# Residue replacements in a nanobody against a hemerythrin family protein

The target is a hemerythrin family protein from Omnitrophica bacterium.

Target sequence: MDKLLWDEEAYATGFDTIDQQHKKLFEFINELGDNIETEQAQEEIEAYLAFLNDYIKNHFGQEENCMAANHCPFAQKNCDAHNKFIRAYENFTDRFRSGDGSMDLAVELHTMLRNWTVHHICRIDSHMRECYTDWTFADAAS

Starting nanobody, numbered sequentially rather than by an antibody scheme: QVQLVESGGGLVQAGGSLRLSCAASGSISNIKSVGWYRQAPGKQRELVAAIFLRDFTFYADSVKGRFTLSRDNAKNTVYLQMNSLKPEDTAVYYCNVRSRTSYWGQGTQVTVSS

Predicted structure:
Amino acid sequence: MDKLLWDEEAYATGFDTIDQQHKKLFEFINELGDNIETEQAQEEIEAYLAFLNDYIKNHFGQEENCMAANHCPFAQKNCDAHNKFIRAYENFTDRFRSGDGSMDLAVELHTMLRNWTVHHICRIDSHMRECYTDWTFADAAS
Amino acid sequence: QVQLVESGGGLVQAGGSLRLSCAASGSISNIKSVGWYRQAPGKQRELVAAIFLRDFTFYADSVKGRFTLSRDNAKNTVYLQMNSLKPEDTAVYYCNVRSRTSYWGQGTQVTVSS
Repeated sequence: MDKLLWDEEAYATGFDTIDQQHKKLFEFINELGDNIETEQAQEEIEAYLAFLNDYIKNHFGQEENCMAANHCPFAQKNCDAHNKFIRAYENFTDRFRSGDGSMDLAVELHTMLRNWTVHHICRIDSHMRECYTDWTFADAAS
Repeated sequence: QVQLVESGGGLVQAGGSLRLSCAASGSISNIKSVGWYRQAPGKQRELVAAIFLRDFTFYADSVKGRFTLSRDNAKNTVYLQMNSLKPEDTAVYYCNVRSRTSYWGQGTQVTVSS
């Protein structure tokens, strides 16, 4: 399956913690692809998907907090996009768990996750660097 | 050829504690995850806790705050500390290691009496 590769110019938000979380998310998405290609047992893929869901939700919360703290005008748009994605992700994992657990469904989820992540970062998250100014850094002390 | 050997199961009263251990009989290279699953009678086997990609520990909601997964790399051993045990924790507990292939232990019985 196609691997996600980090491109600093395309993906960096300028927030070190967020950028490190995005790099880890790429690694997790690539590992999901490897798990599918090696035909890992359904129960092991389900466990990985549950872990990944938890990681993504935590990352979304931290990203939303970061946008709010820096008064980013995209904050609500980002939150709405995050909620929509989580509903789609959980619908897929529910179908995988309760249905046939087919590798075709796992491939579909991986494709959706990979494509959504790149599109979301390029369209919304990468613009976080435009919210970041030198003098706003001092407000962390207040 | 590599075998996972679980130990530490048994009978315990509700509110009690047990520590499960899992040791490998040989070396496993390029470990991607290690953890514990459990299977209660008549139910599907479910994840309890695992460490994914070296550094990311995940717990099932039903055990968060009560169970702690840890490793002792010097002994090539994985532990599951189970505190505040409930009758609902009664199951066979399986050690699982994923590398290029999956390794499973034989399972150890944990029984929590009310």

All structures and binding effects here are computed predictions, not measurements.

## Step 1: F to M at position 58, R to N at position 98

Binder F58 rests against target A50, F51 and D54, while binder R98 hydrogen-bonds to target T38 and touches Q40. With both replacements present, predicted binding appears greatly diminished relative to the start. The variant has no reliable placement on the target. Losing a flat ring or arginine's reach could be responsible.

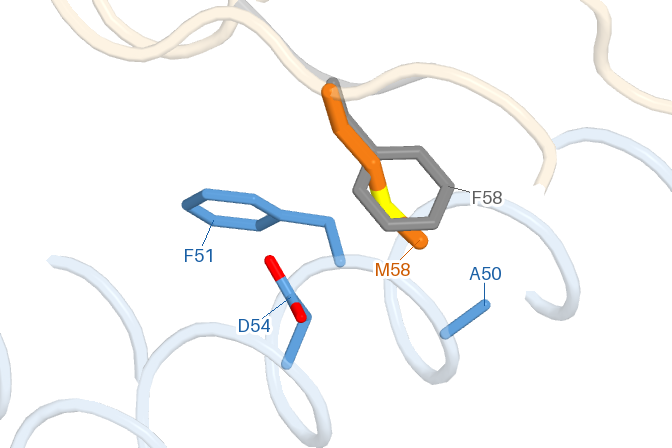
F to M at position 58, with the old side chain gray, the new one orange, and target A50, F51 and D54 blue. Dashes in these pictures mark polar contacts in a single prediction; only those that persist from model to model count as bonds in the text.

## Step 2: R to Y at position 98, S to I at position 102

In the binder's CDR3 loop, R98 and S102 hydrogen-bond to target T38 and E44, respectively. With this pair of replacements in place, the nanobody is expected to bind far worse. Its modelled position is uncertain. Isoleucine has no hydroxyl to offer target E44, and tyrosine removes a positive charge near an acidic surface, so either may contribute.

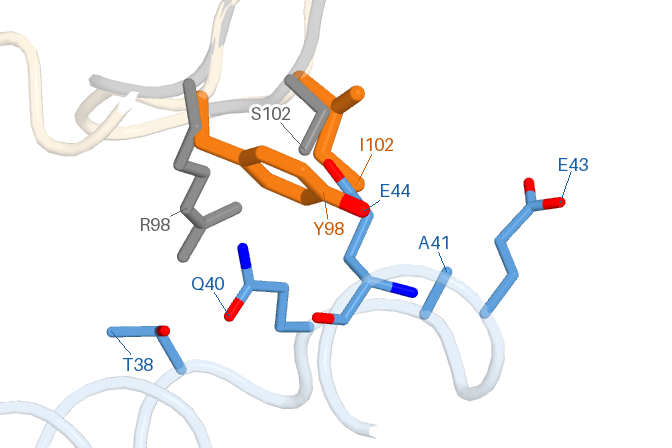
R to Y at position 98 and S to I at position 102, overlaid on the earlier pose near target T38, Q40 and E44.

## Step 3: F to Y at position 56, F to M at position 58

In CDR2, binder F56 lies against target K24, F28, F51 and Y55, and binder F58 covers target A50, F51 and D54. The predicted call for these replacements is worse binding.

Binder M58 keeps the old partners, but Y56 leaves target K24, F28 and F51, hydrogen-bonding to D54 and still touching Y55. Binder L47, A50 and F52 gain contacts with target aromatic residues, while Y37, N96 and R98 lose contacts with target A47, E44 and Q40, respectively. The added hydroxyl may draw the ring out of its hydrophobic site, although neither replacement is tested alone.

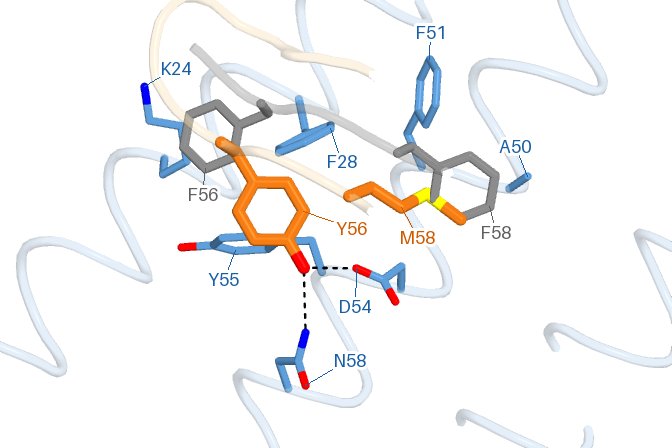
F to Y at position 56 and F to M at position 58, with target residues including F28, F51, D54 and Y55.

## Step 4: R to I at position 98, S to I at position 102

Binder R98 and S102 supply hydrogen bonds to target T38 and E44. Computed against the best design so far, still the start, the outcome is strongly negative for binding. No dependable complex emerges. Neither new side chain can hydrogen-bond, which probably suits this polar patch poorly.

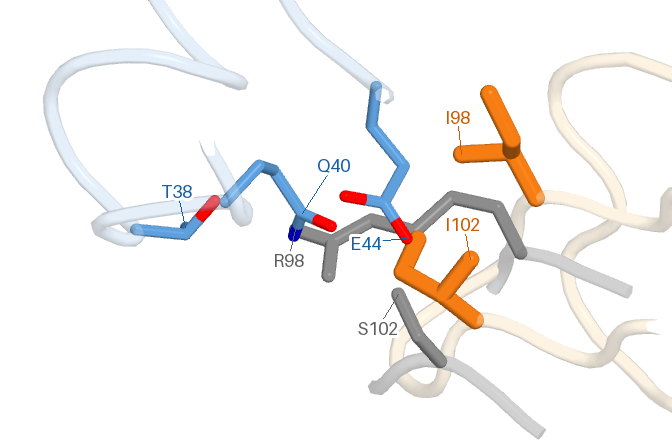
R to I at position 98 and S to I at position 102, with target T38, Q40 and E44.

## Step 5: K to Y at position 32, L to I at position 53

Binder K32, in CDR1, forms a salt bridge with target E31, and binder L53 touches target E27, F28 and E31. Versus the best design so far, the variant is predicted to be much the weaker binder. Its contacts cannot be assigned. The lost charge or isoleucine's branching nearer the backbone might spoil the fit around target E31.

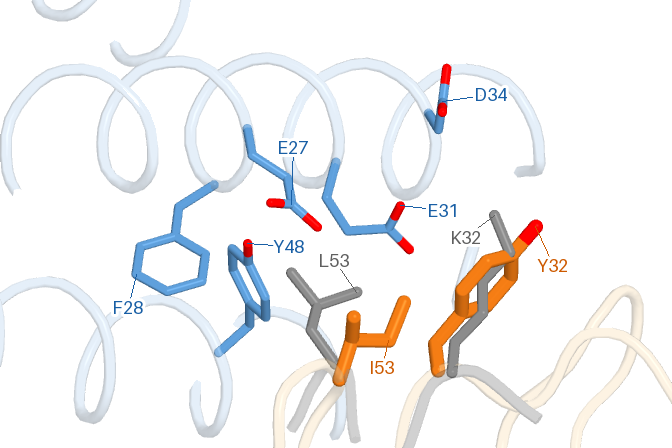
K to Y at position 32 and L to I at position 53, overlaid on the earlier pose near target E27, F28 and E31.

## Step 6: I to V at position 31

Binder I31, in CDR1, has no lasting contact with the target. The replacement makes predicted binding much weaker. Valine makes no lasting contact either, but binder L53 loses its packing against target E31. I31 may support the neighbouring loops, though the contacts alone do not explain so large an effect.

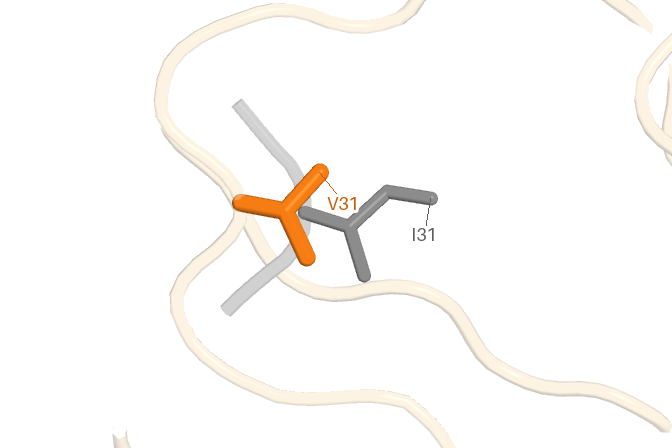
I to V at position 31, with no target residue close enough to draw.

## Step 7: F to W at position 56, N to R at position 96

Binder F56 sits among target K24, F28, F51 and Y55, and binder N96, in CDR3, hydrogen-bonds to target E44. In the presence of these replacements, modelled binding appears sharply diminished. The nanobody finds no convincing orientation. Both side chains grow, so crowding at either site is plausible.

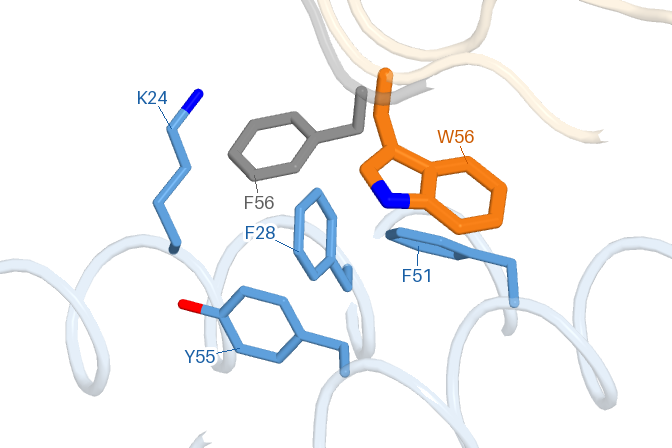
F to W at position 56, with target K24, F28, F51 and Y55.

## Step 8: F to Y at position 52

Binder F52, in CDR2, meets target Y48 and F51. With tyrosine in place, the nanobody is predicted to bind far worse. The model gives no trustworthy interface. Only a hydroxyl is added, and in this sequence it may be hard to accommodate beside the target's rings.

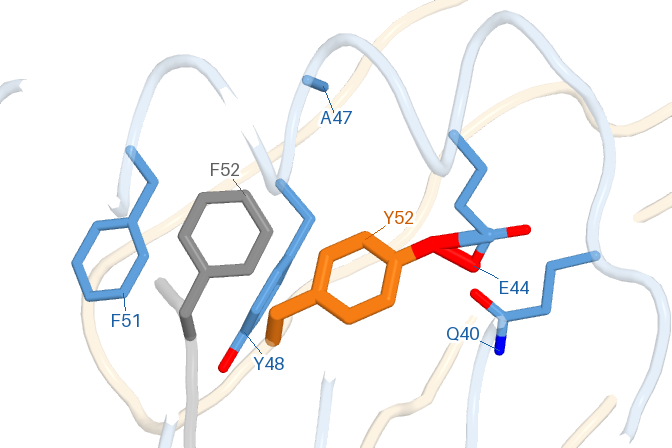
F to Y at position 52, with target residues including A47, Y48 and F51.

## Step 9: F to R at position 56, R to K at position 98

Binder F56 contacts the target's aromatic patch and K24, while binder R98 reaches target T38 and Q40. The computed call is far worse binding, and the binding geometry is unresolved. Arginine at 56 would bring a positive charge near target K24 and hydrophobic rings, a possible mismatch, but the lysine may also contribute.

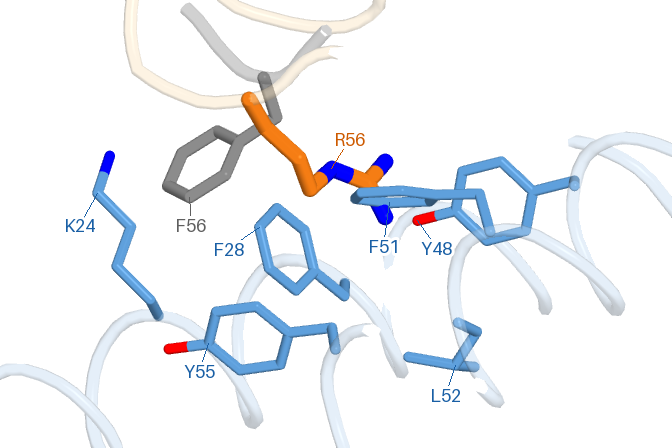
F to R at position 56, overlaid on the earlier pose near target K24, F28, F51 and Y55.

## Step 10: R to K at position 98, S to A at position 102

Binder R98 and S102 engage target T38, Q40 and E44. Compared with the best design so far, the computed outcome is strongly negative for binding. No reliable contacts can be read. Lysine keeps the charge, so the loss may reflect arginine's broader hydrogen-bonding group, serine's hydroxyl, or both.

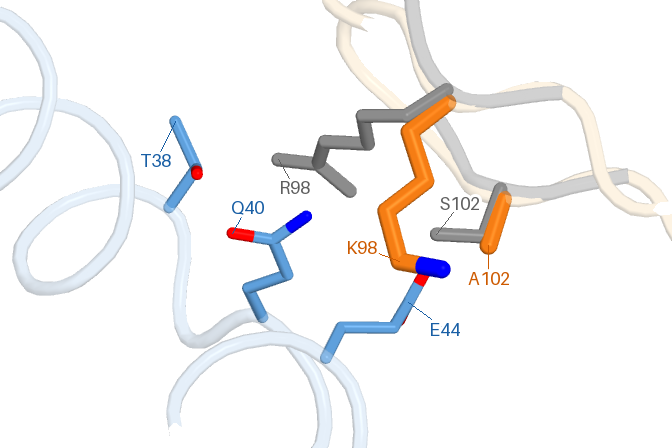
R to K at position 98 and S to A at position 102, overlaid on the earlier pose near target T38, Q40 and E44.

## Step 11: F to Y at position 52, F to W at position 58

Binder F52 and F58 both touch target F51 and neighbouring residues of its helix. Versus the best design so far, this variant is expected to be a much weaker binder. Its placement is uncertain. The tyrosine alone gives a large predicted loss in step 8, so little can be inferred about tryptophan.

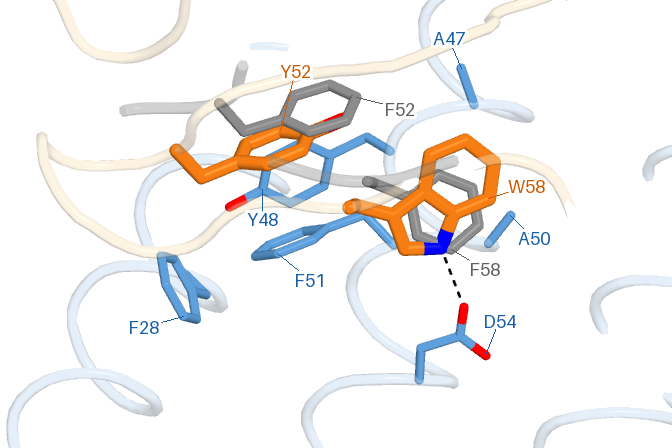
F to Y at position 52 and F to W at position 58, with target residues including Y48, A50, F51 and D54.

## Step 12: F to L at position 58, N to R at position 96

Binder F58 covers target A50, F51 and D54, and binder N96 hydrogen-bonds to target E44. The replacements make predicted binding far weaker, leaving no well-defined complex. Both variants containing R96 fare badly, hinting that arginine fits poorly despite the nearby acid, but each also alters an interface phenylalanine.

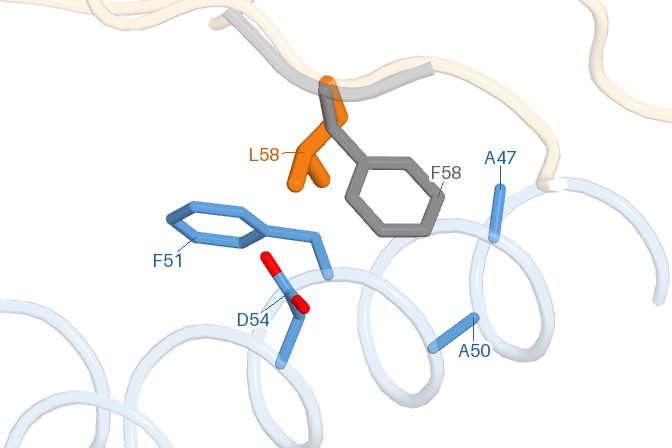
F to L at position 58, overlaid on the earlier pose near target A47, A50, F51 and D54.

## Step 13: I to L at position 28, F to H at position 56

Binder I28, in CDR1, has no persistent target contact, while F56 touches target K24, F28, F51 and Y55. In the presence of both replacements, predicted binding appears enhanced, and both are carried forward.

Binder L28 stays out of contact, H56 packs against target K24, F28 and F51, and binder R98 gains a hydrogen bond to target Q40. A smaller, more polar ring may suit a site mixing aromatic and charged residues, but the gain cannot be assigned to either replacement alone.

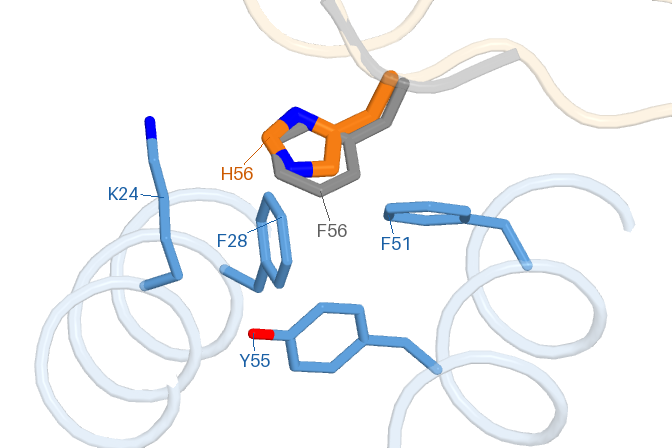
F to H at position 56, with target K24, F28, F51 and Y55.

## Step 14: F to Y at position 52

Binder F52 still lies against target Y48 and F51, now in a design carrying L28 and H56. With tyrosine in place, the nanobody is expected to bind far worse than the best design so far. As in step 8, no credible pose results, suggesting that the hydroxyl remains awkward in this background.

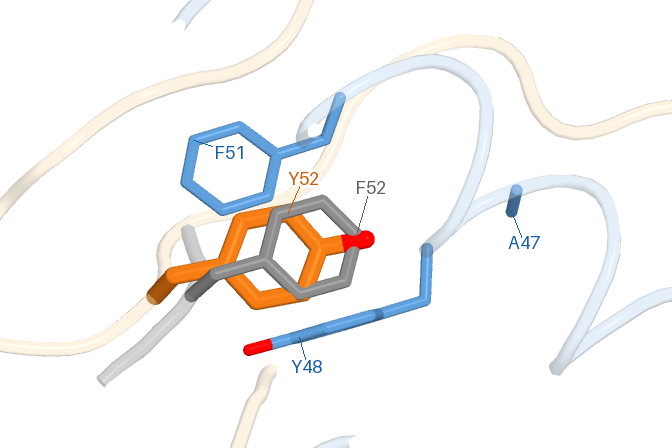
F to Y at position 52, overlaid on the earlier pose near target A47, Y48 and F51.

## Step 15: S to E at position 99

Binder S99, in CDR3, does not consistently touch the target. The predicted call is better binding, and E99 is carried forward. The glutamate has no steady target partner either, and binder W104 loses its contact with target E43. These contacts do not explain the gain; an effect on loop shape is possible.

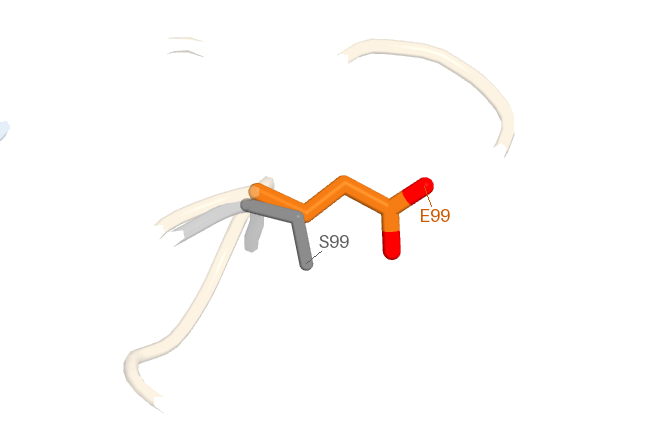
S to E at position 99, with no target residue close enough to draw.

## Step 16: F to Y at position 52, S to R at position 102

Binder F52 now touches target A47, Y48 and F51, and binder S102 hydrogen-bonds to target Q40 and E44. Computed against the best design so far, the outcome is strongly negative for binding.

Binder R102 hydrogen-bonds to target N35 and Q40 and forms a salt bridge with E44. Binder Y52 hydrogen-bonds to the backbone of target A47 but leaves Y48 and F51, while the nanobody's framework residues Y37 and L47 lose their packing against target A47. The new polar contacts apparently fail to make up for lost hydrophobic packing.

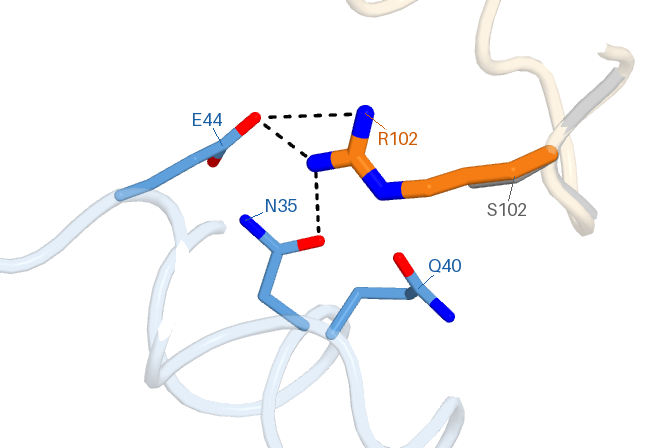
S to R at position 102, with the old binder overlaid on the new pose near target N35, Q40 and E44.

## Step 17: L to E at position 53, R to K at position 98

Binder L53 touches target E27, F28 and E31. Binder R98 now forms a salt bridge with target E31, hydrogen-bonds to N35 and touches Q40. Versus the best design so far, the variant is predicted to be the weaker binder.

Binder E53 retains packing only with target F28 and sits near the like-charged E31. Binder K98 pairs with target Q40 and E44, while binder Y37 and H56 lose some packing. Repulsion between the glutamates is a likely cost, though it cannot be separated from the lysine's effect.

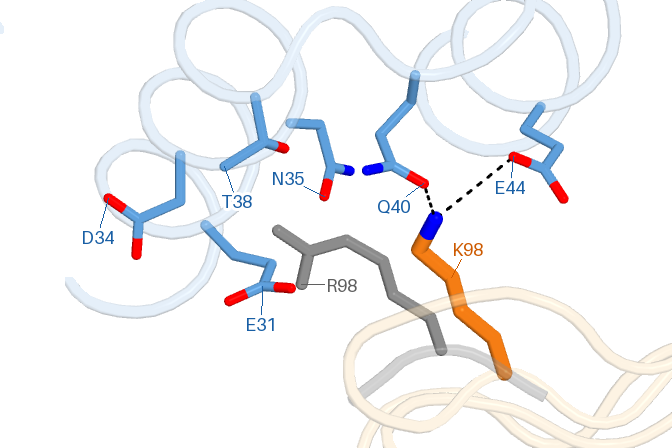
R to K at position 98, with target residues including E31, N35, Q40 and E44.

## Step 18: F to Y at position 52, R to E at position 54

Binder F52 contacts target A47, Y48 and F51, while its CDR2 neighbour R54 has no stable target contact. Together the replacements make predicted binding stronger, and both are kept.

Binder Y52 stays against target Y48 and F51, and binder E54 makes no stable contact. Binder K32 loses its salt bridge with target E31. The contacts do not explain the improvement. Since every earlier Y52 variant fares badly, E54, perhaps together with E99, may help the loop accommodate tyrosine, but E54 is never tested alone.

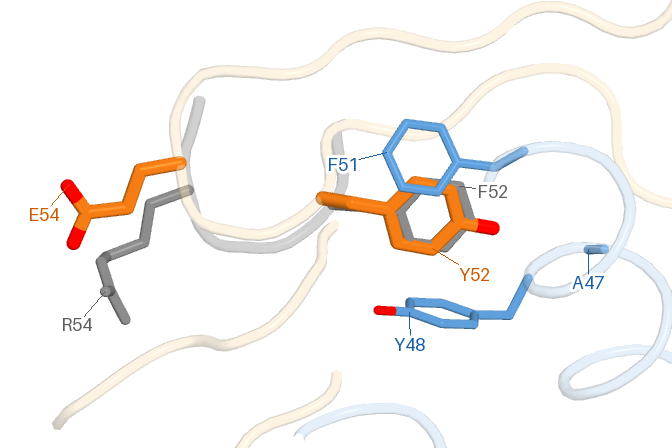
F to Y at position 52 and R to E at position 54, with target A47, Y48 and F51.

## The final design and what the target favors

The best design overall comes from step 18 and carries L28, Y52, E54, H56 and E99. It is predicted to bind far better than the start, with a confidently modelled interface.

Final sequence: QVQLVESGGGLVQAGGSLRLSCAASGSLSNIKSVGWYRQAPGKQRELVAAIYLEDHTFYADSVKGRFTLSRDNAKNTVYLQMNSLKPEDTAVYYCNVRERTSYWGQGTQVTVSS

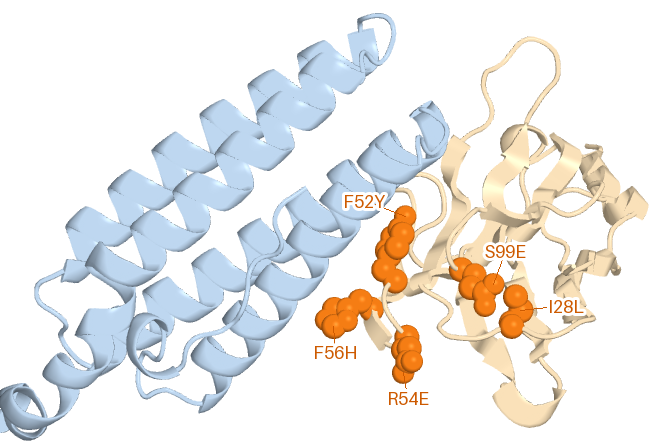
The final complex, with the target pale blue, the binder pale orange and side chains that differ from the start as orange spheres.

The predictions favor rings at binder positions 52, 56 and 58, gathered around target F51 and the nearby F28, Y48 and Y55. Phenylalanine is preferred at 58, and histidine, tested alongside L28, at 56. Position 52 takes phenylalanine, with tyrosine favored only in the design that also has E54. Leucine suits 53, where it lies against target F28.

Around this patch, the favored design offers polar partners. Binder R98 engages target E31 and N35, and the hydroxyl of binder S102 reaches target Q40 and E44. Binder R45 and D55 form salt bridges with target E43 and K24, respectively, while binder Y37, L47 and W104 cover the target helix from E43 to A47; these positions are not varied.

The predictions argue against shortening binder I31 and against introducing Y52 alone. On the weaker evidence of paired replacements, they also disfavor an acid at 53, larger side chains at 56 or 96, and giving up R98 or S102. Positions outside the contact surface deserve attention too, since single replacements at 31 and 99 shift predicted binding in opposite directions.